# Fitting a helical minibinder to a DUF1330 protein

How do you grip a surface where oily side chains sit right beside charged ones? Burying the former is generally rewarding, but burying the latter without a partner is costly. That is the problem posed by our target, a DUF1330 domain-containing protein from Bacteroidota.

The target sequence: MDDYIINVGKIEEWQMIKDIPSLDELFQRAKRVLVGGGTVALVREQRDGTSYRFEEFTNLDDFETYKRNVYKYLVE

Our starting binder: SAEGGRPFTAEEKAEARAAMRKRMAEIRAKVAAQGNLSEAEKKAILDPAQRIAKDIVLRLSEGGITVESKLELFRLLRDDVDELLEELQAQ

Co-folded model of the target and the binder:
């Protein structure tokens, strides 16, 4: 029962270059973790290698809202 | 095309960094005007700065910029934002 960590800096990079396959793969894995009862956490890694966790999801509905916001940038 | 496009010029990178620094100066002034903020409050002010960096790169990419150059510039702007965050955390 492991937390699944999402590095939001990587999400932002994939959004900018429209790397939809990478986004799809990551969100599919995260969804499987949530369905299995795990936690998905968002972290931001700073340039000195330290990181901070600023959000956690334990239910699919809240996570799907986050996913929808992430994919919103792909249609601009 | 060819997935190719071109890299950003030095002038375009300088323009992007100047735009980012202008926005960061506005953020720095806002934080100073509000006095002592918690770490969560400082980050809530800084999260929009990350979105601004993405928007700057996307706006400058209209003419076909290589994937590598887009990522390089985005990471440079993100380093600028992280530097501001470190500065604010030291206060």
């Amino acid at each position: 029962m492991d937390d699944y960590i999402i590095n939001v800096g990587k999400i932002e990079e994939w959004q900018m270059i429209k790397d939809i396959p990478s986004l799809d793969e990551l969100f599919q894995r995260a969804k499987r973790v949530l369905v299995g009862g795990g936690t998905v956490a968002l972290v931001r890694e700073q340039r000195d290698g330290t990181s901070y966790r600023f959000e956690e999801f334990t239910n699919l509905d809240d996570f799907e809202t986050y996913k929808r916001n992430v994919y919103k940038y792909l249609v601009e | 095309s060819a997935e190719g496009g071109r890299p950003f010029t030095a002038e375009e990178k300088a323009e992007a960094r100047a735009a980012m620094r202008k926005r960061m100066a506005e953020i720095r002034a806002k934080v100073a005007a509000q006095g002592n903020l918690s770490e969560a409050e400082k980050k809530a002010i800084l999260d929009p700065a990350q979105r601004i960096a993405k928007d700057i790169v996307l706006r400058l990419s209209e003419g076909g910029i290589t994937v590598e150059s887009k990522l390089e510039l985005f990471r440079l702007l993100r380093d600028d934002v992280d530097e501001l965050l470190e500065e604010l955390q030291a206060q």

Every structure and binding effect here is computed, not measured. Each candidate mutates the binder and is compared with the parent sequence, the best design up to that point.

## 1. Positions 51 and 58

We begin with p.Arg51Glu/p.Leu58Pro, and the predicted effect is strongly negative. In the binder's second helix, Arg51 hydrogen-bonds to target Tyr73, while Leu58 rests on target Met16. The candidate has no reliable pose. Proline may disrupt the helix, but the charge reversal could also contribute.

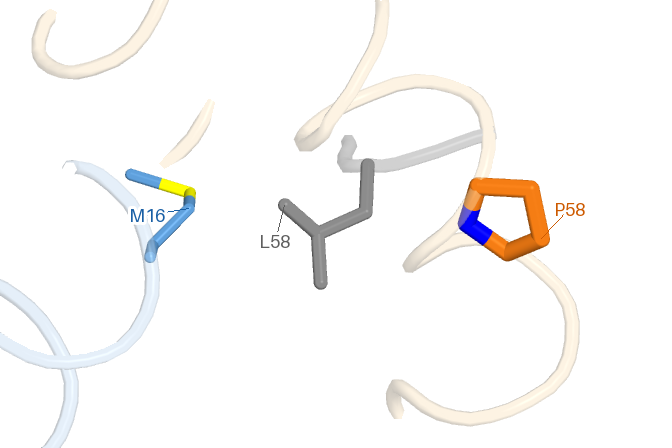
Here is p.Leu58Pro near target Met16, overlaid on the parent's pose, with the old side chain gray, the new one orange and target residues blue. Only one of the repeated predictions is pictured each time, with dashes for its possible hydrogen bonds; a bond that most other predictions lack is treated as absent in the text.

## 2. Position 54

The mutation p.Lys54Arg is predicted to be about neutral. Lysine hydrogen-bonds to target Gln15 and touches Tyr73. Arginine keeps the positive charge and the Tyr73 contact, trading Gln15 for packing against target Met16. The exchange seems even, and we keep the parent sequence.

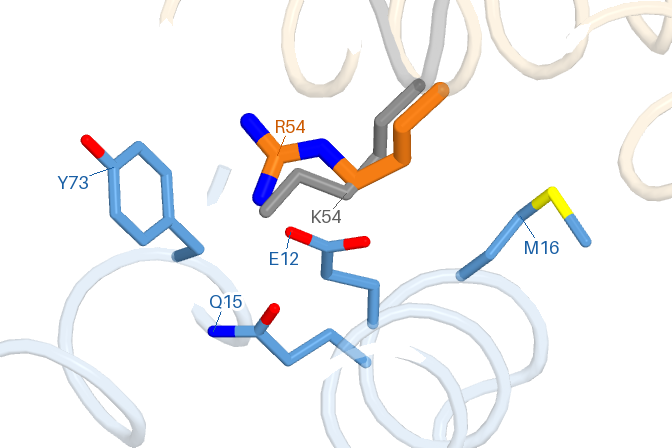
We see p.Lys54Arg among target Glu12, Gln15, Met16 and Tyr73.

## 3. Positions 67 and 78

In the third helix, p.Val67Leu/p.Arg78Gln is expected to hurt badly. Val67 meets target Ile17, while Arg78 salt-bridges to target Glu13 and hydrogen-bonds to the Gly9 backbone. Glutamine cannot supply that charge, and leucine may crowd its neighbor. With the candidate's placement uncertain, both explanations are guesses.

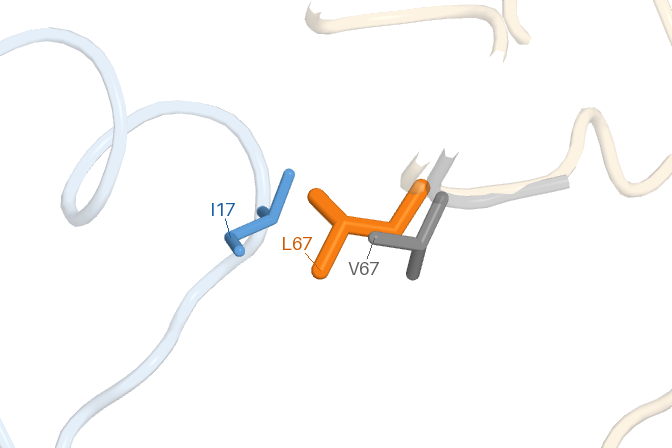
Overlaid on the parent's pose, p.Val67Leu appears beside target Ile17.

## 4. Positions 51 and 85

For p.Arg51His/p.Leu85Phe, the predicted effect is positive. Histidine stays against target Tyr73 without arginine's hydrogen bond, and binder Asp55 now supplies one. Where leucine touches target Gln46, phenylalanine reaches Arg44 and Tyr52, plausible partners for a ring. Binder Arg78 also gains a salt bridge to target Glu12. We cannot divide the credit, and both mutations enter the parent sequence.

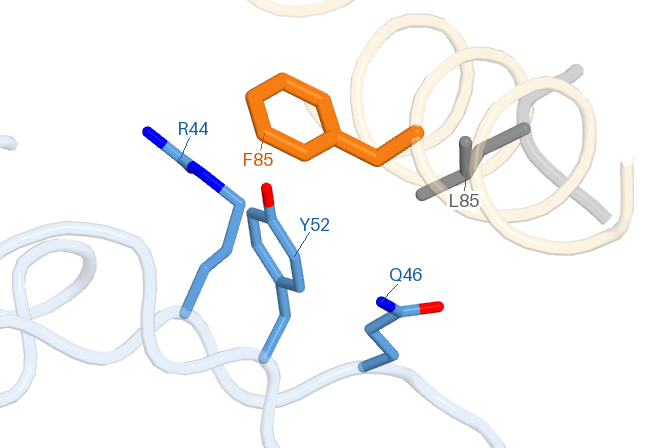
This view shows p.Leu85Phe with target Arg44, Gln46 and Tyr52.

## 5. Positions 71 and 89

With p.Leu71Phe/p.Gln89Ser comes a large negative predicted effect. Leu71 nestles against target Glu13 and Ile17, and Gln89 touches target Tyr52. No dependable arrangement emerges for the candidate. The ring may be too bulky, or serine too short, and we retain neither.

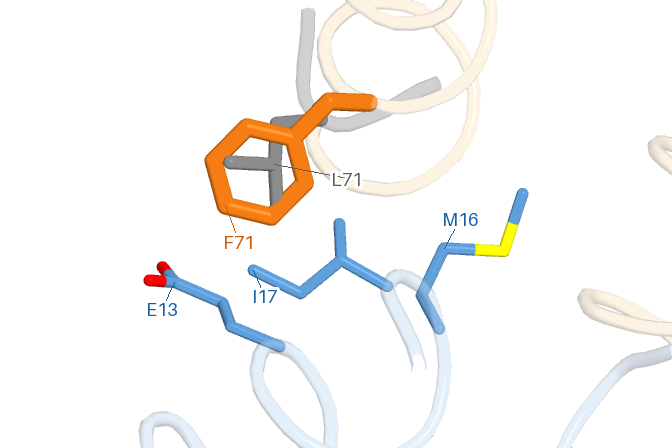
Target Glu13, Met16 and Ile17 surround p.Leu71Phe.

## 6. Position 55

On its own, p.Asp55Ile is expected to hurt. Aspartate accepts a hydrogen bond from target Tyr73, whereas isoleucine finds no lasting contact. We have apparently given up a polar interaction without gaining any packing.

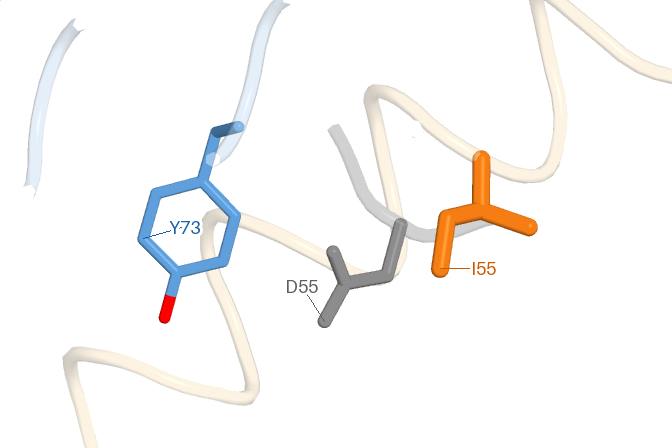
Here p.Asp55Ile is drawn with target Tyr73.

## 7. Positions 55, 85 and 86

The predicted effect of p.Asp55Gly/p.Phe85Met/p.Glu86Asn is negative. Glycine loses the bond to target Tyr73 and generally weakens helices. Methionine keeps phenylalanine's target partners, Arg44 and Tyr52, and adds Gln46. Asparagine hydrogen-bonds to Gln46 and removes a negative charge near target Asp48. Those changes look useful, so position 55 is a suspect, though binder Arg78 also loses its bridge to target Glu12.

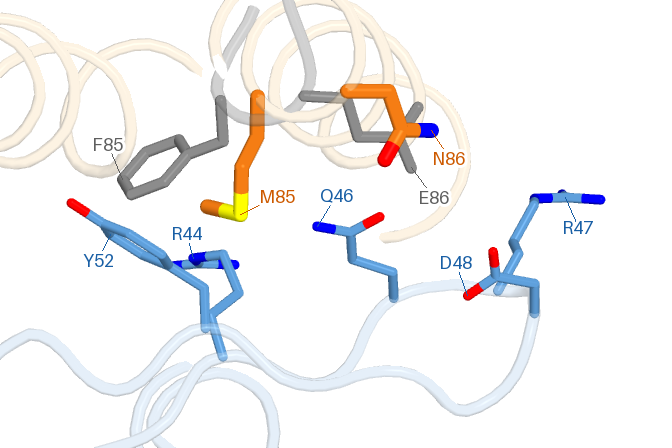
We see p.Phe85Met/p.Glu86Asn near target Arg44, Gln46, Arg47, Asp48 and Tyr52.

## 8. Positions 58 and 71

Next, p.Leu58Trp/p.Leu71Tyr is expected to hurt severely. The leucines cover part of a target helix, Leu58 at Met16 and Leu71 at Glu13 and Ile17. With large rings in their place, the binder cannot be positioned with confidence. Crowding at either site is plausible.

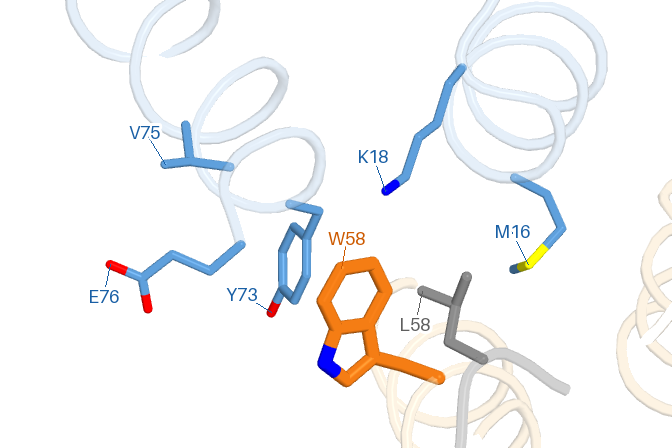
Around p.Leu58Trp lie target Met16, Lys18, Tyr73, Val75 and Glu76.

## 9. Position 85

The mutation p.Phe85Ile leaves predicted binding essentially unchanged. Isoleucine keeps target Tyr52 but lets go of Arg44, and binder Arg78 loses its bridge to target Glu12. Nonpolar contact may matter more here than the ring itself. The parent sequence retains phenylalanine.

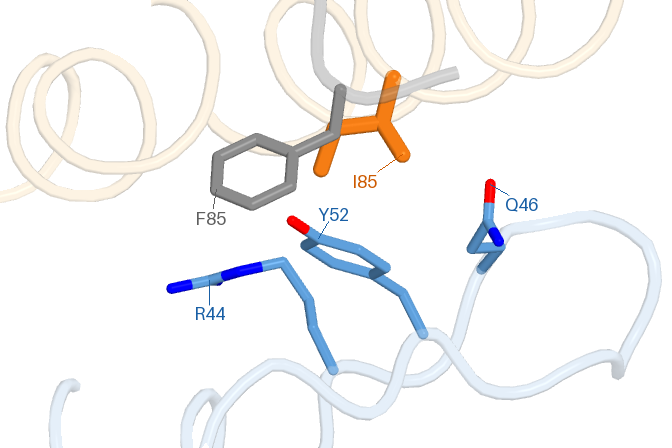
Target Arg44, Gln46 and Tyr52 accompany p.Phe85Ile.

## 10. Position 89

Near the binder's C-terminus, p.Gln89Tyr is expected to help. Glutamine touches only target Tyr52, while tyrosine spans Tyr52 and Phe54, plausibly covering this aromatic patch more fully. Nearby, binder Phe85 shifts from target Tyr52 to Phe54, and binder Asp82 gains a backbone hydrogen bond with target Gln46. This candidate becomes the parent sequence.

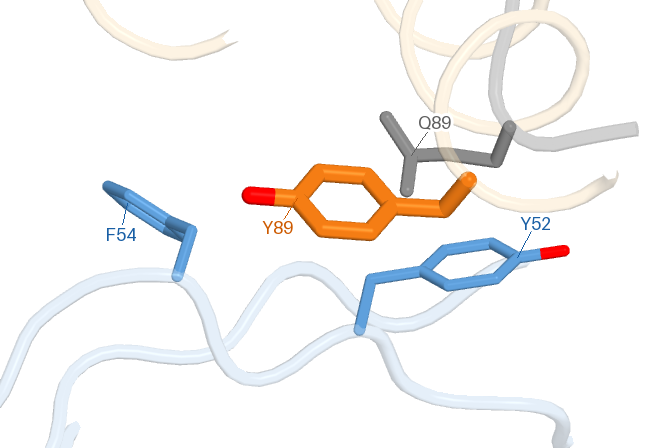
Here p.Gln89Tyr appears with target Tyr52 and Phe54.

## 11. Positions 43 and 50

For p.Lys43Phe/p.Gln50Val, the predicted effect is negative. Position 43 trades a salt bridge with target Glu55 for contact with target Phe54. Position 50 gives up its hydrogen bond to target Arg44 and its packing there and on Phe54, touching Glu12 instead. Lost polar interactions may explain the result, but neither mutation is isolated.

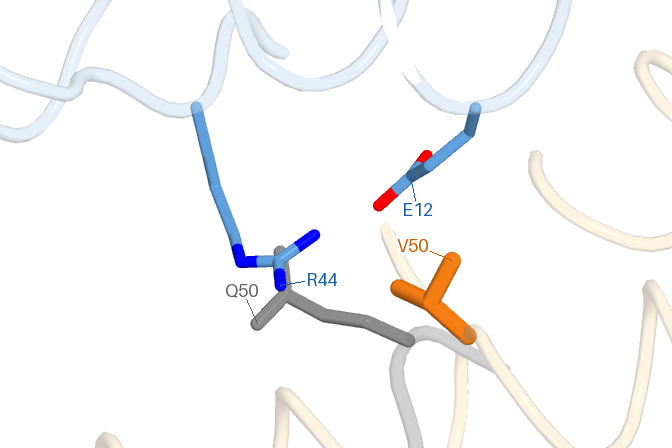
With the old binder overlaid on the new pose, p.Gln50Val is shown near target Glu12 and Arg44.

## 12. Positions 43, 71 and 85

Together, p.Lys43Pro/p.Leu71Met/p.Phe85Ile are expected to hurt greatly. Proline forfeits the bridge to target Glu55 and may distort the second helix. Methionine keeps target Glu13 and Ile17 and adds Met16, while isoleucine trades target Arg44 and Phe54 for Tyr52. Since isoleucine was tolerated in an earlier parent, proline is the likeliest culprit, though unproven.

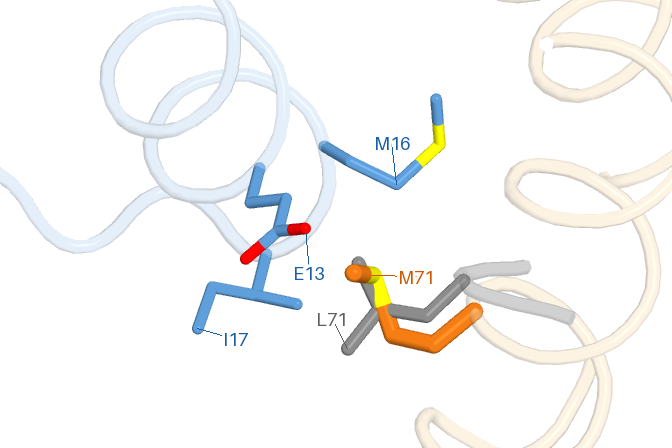
This close-up places p.Leu71Met beside target Glu13, Met16 and Ile17.

## 13. Positions 51, 57 and 71

The combination p.His51Phe/p.Val57Ala/p.Leu71Lys has a strongly negative predicted effect. In the parent sequence, His51 meets target Tyr73, Val57 meets Met16, and Leu71 meets Glu13 and Ile17. The candidate yields no trustworthy complex. Alanine could leave a gap, and lysine could bury a charge against target Ile17, despite the acid nearby.

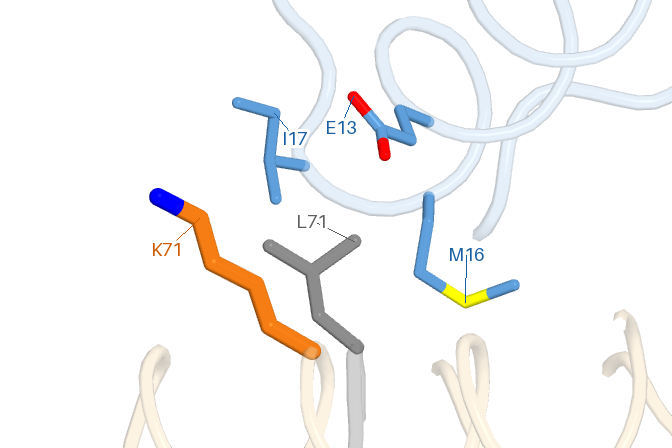
We see p.Leu71Lys with target Glu13, Met16 and Ile17.

## 14. Position 32

In the first helix, p.Ala32Lys makes no appreciable predicted difference. Neither side chain steadily touches the target, which probably explains it, although binder Asp55 loses its packing against target Tyr73. The parent sequence stands.

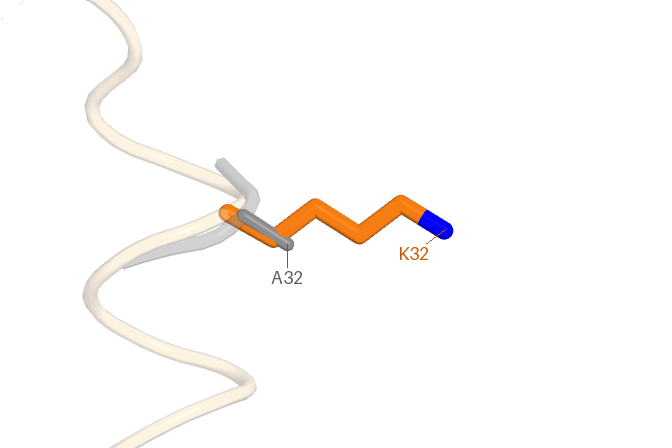
No target residue lies close enough to be drawn with p.Ala32Lys.

## 15. Positions 50, 54 and 89

The predicted effect of p.Gln50Val/p.Lys54Arg/p.Tyr89Ile is positive. Valine leaves target Arg44 and Phe54 for Glu12. Arginine keeps target Met16 and exchanges lysine's Gln15 and Tyr73 contacts for a salt bridge with Glu76. Isoleucine holds target Tyr52, while binder Lys43 picks up target Phe54.

The new bridge is an appealing explanation, but arginine alone was neutral earlier, so context probably matters. Binder Asp55 also loses its bond to target Tyr73, which suggests that bond is dispensable here. All three mutations join the parent sequence.

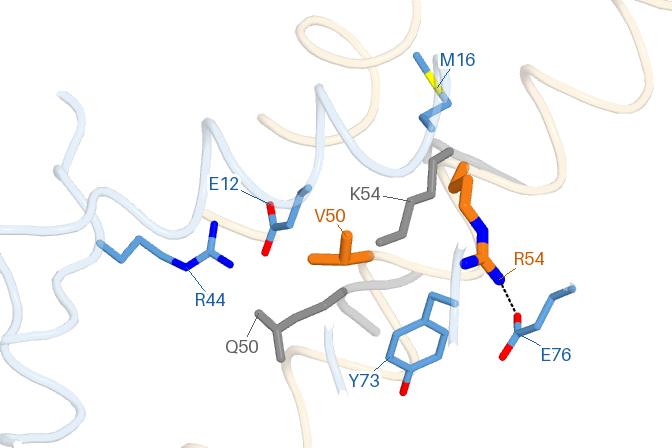
With the old binder overlaid on the new pose, p.Gln50Val/p.Lys54Arg appears among target Glu12, Met16, Arg44, Tyr73 and Glu76.

## 16. Positions 43, 67 and 78

We expect p.Lys43Phe/p.Val67Lys/p.Arg78Met to hurt. Phenylalanine keeps target Tyr52 and Phe54 but loses lysine's hydrogen bond to the Phe54 backbone. Lys67 still meets target Ile17, bringing a charge toward a nonpolar partner. Methionine only grazes target Glu12 and Arg44, abandoning arginine's bridges to Glu12 and Glu13 and its bond to the Gly9 backbone. Any of these could contribute.

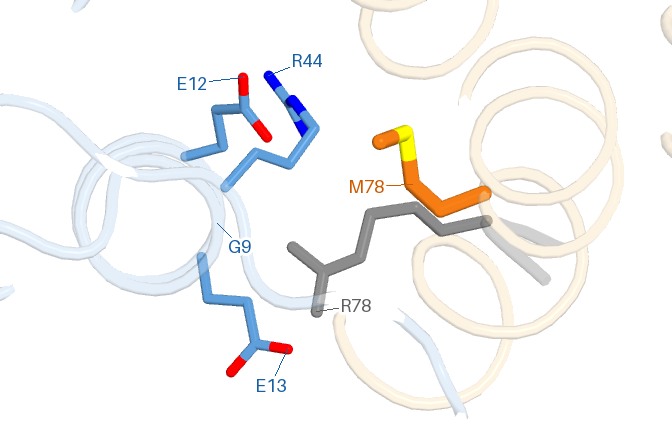
Target Gly9, Glu12, Glu13 and Arg44 frame p.Arg78Met.

## 17. Position 43

By itself, p.Lys43Phe has a negative predicted effect. Lysine lies along target Tyr52 and Phe54 and hydrogen-bonds to the Phe54 backbone, whereas phenylalanine retains only Tyr52. Lysine seems to offer both a carbon chain for packing and a polar tip. This mutation may also account for some of the loss in candidates 11 and 16.

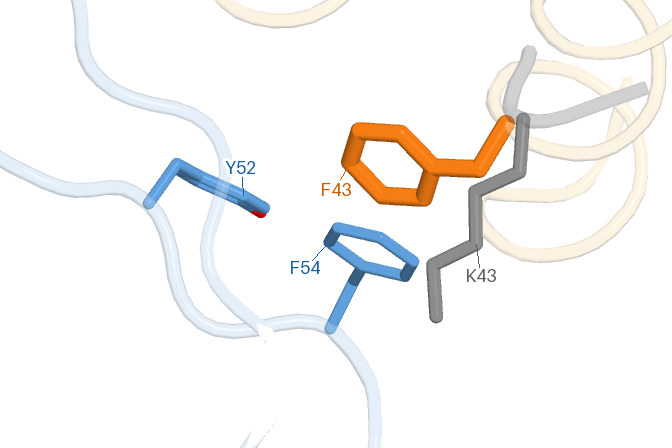
Here is p.Lys43Phe beside target Tyr52 and Phe54.

## What this target asks of a binder

The best design is candidate 15, which carries p.Gln50Val/p.Arg51His/p.Lys54Arg/p.Leu85Phe/p.Gln89Ile relative to the start. It has a confidently modelled interface and far better predicted binding.

Its sequence: SAEGGRPFTAEEKAEARAAMRKRMAEIRAKVAAQGNLSEAEKKAILDPAVHIARDIVLRLSEGGITVESKLELFRLLRDDVDELFEELIAQ

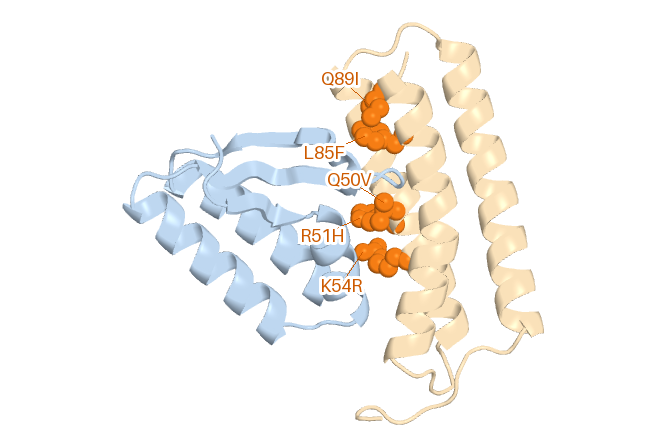
The whole final complex shows the target in pale blue, the binder in pale orange, and side chains that differ from the start as orange spheres.

Around target Met16 and Ile17, the predictions favor aliphatic side chains at binder positions 57, 58, 67 and 71, alongside binder Phe74. They favor positive partners for the target's acids: Arg75 and Arg78 at Glu13, Arg78 also at Glu12, and Arg54 at Glu76. Binder Val50 and His51 add packing against target Glu12 and Tyr73, respectively.

On the target's other patch, Tyr52 and Phe54 suit lysine at binder position 43 and nonpolar or aromatic residues at 85 and 89. Binder Asp82 and Glu86 pair with target Arg44 and Arg47, respectively.

The predictions argue against phenylalanine at 43 and, while it bonds to target Tyr73, against replacing Asp55 with isoleucine. More tentatively, because these mutations came in groups, they favor avoiding helical prolines, large rings at 58 or 71, lysine at 67 or 71, and the loss of Arg78's charge.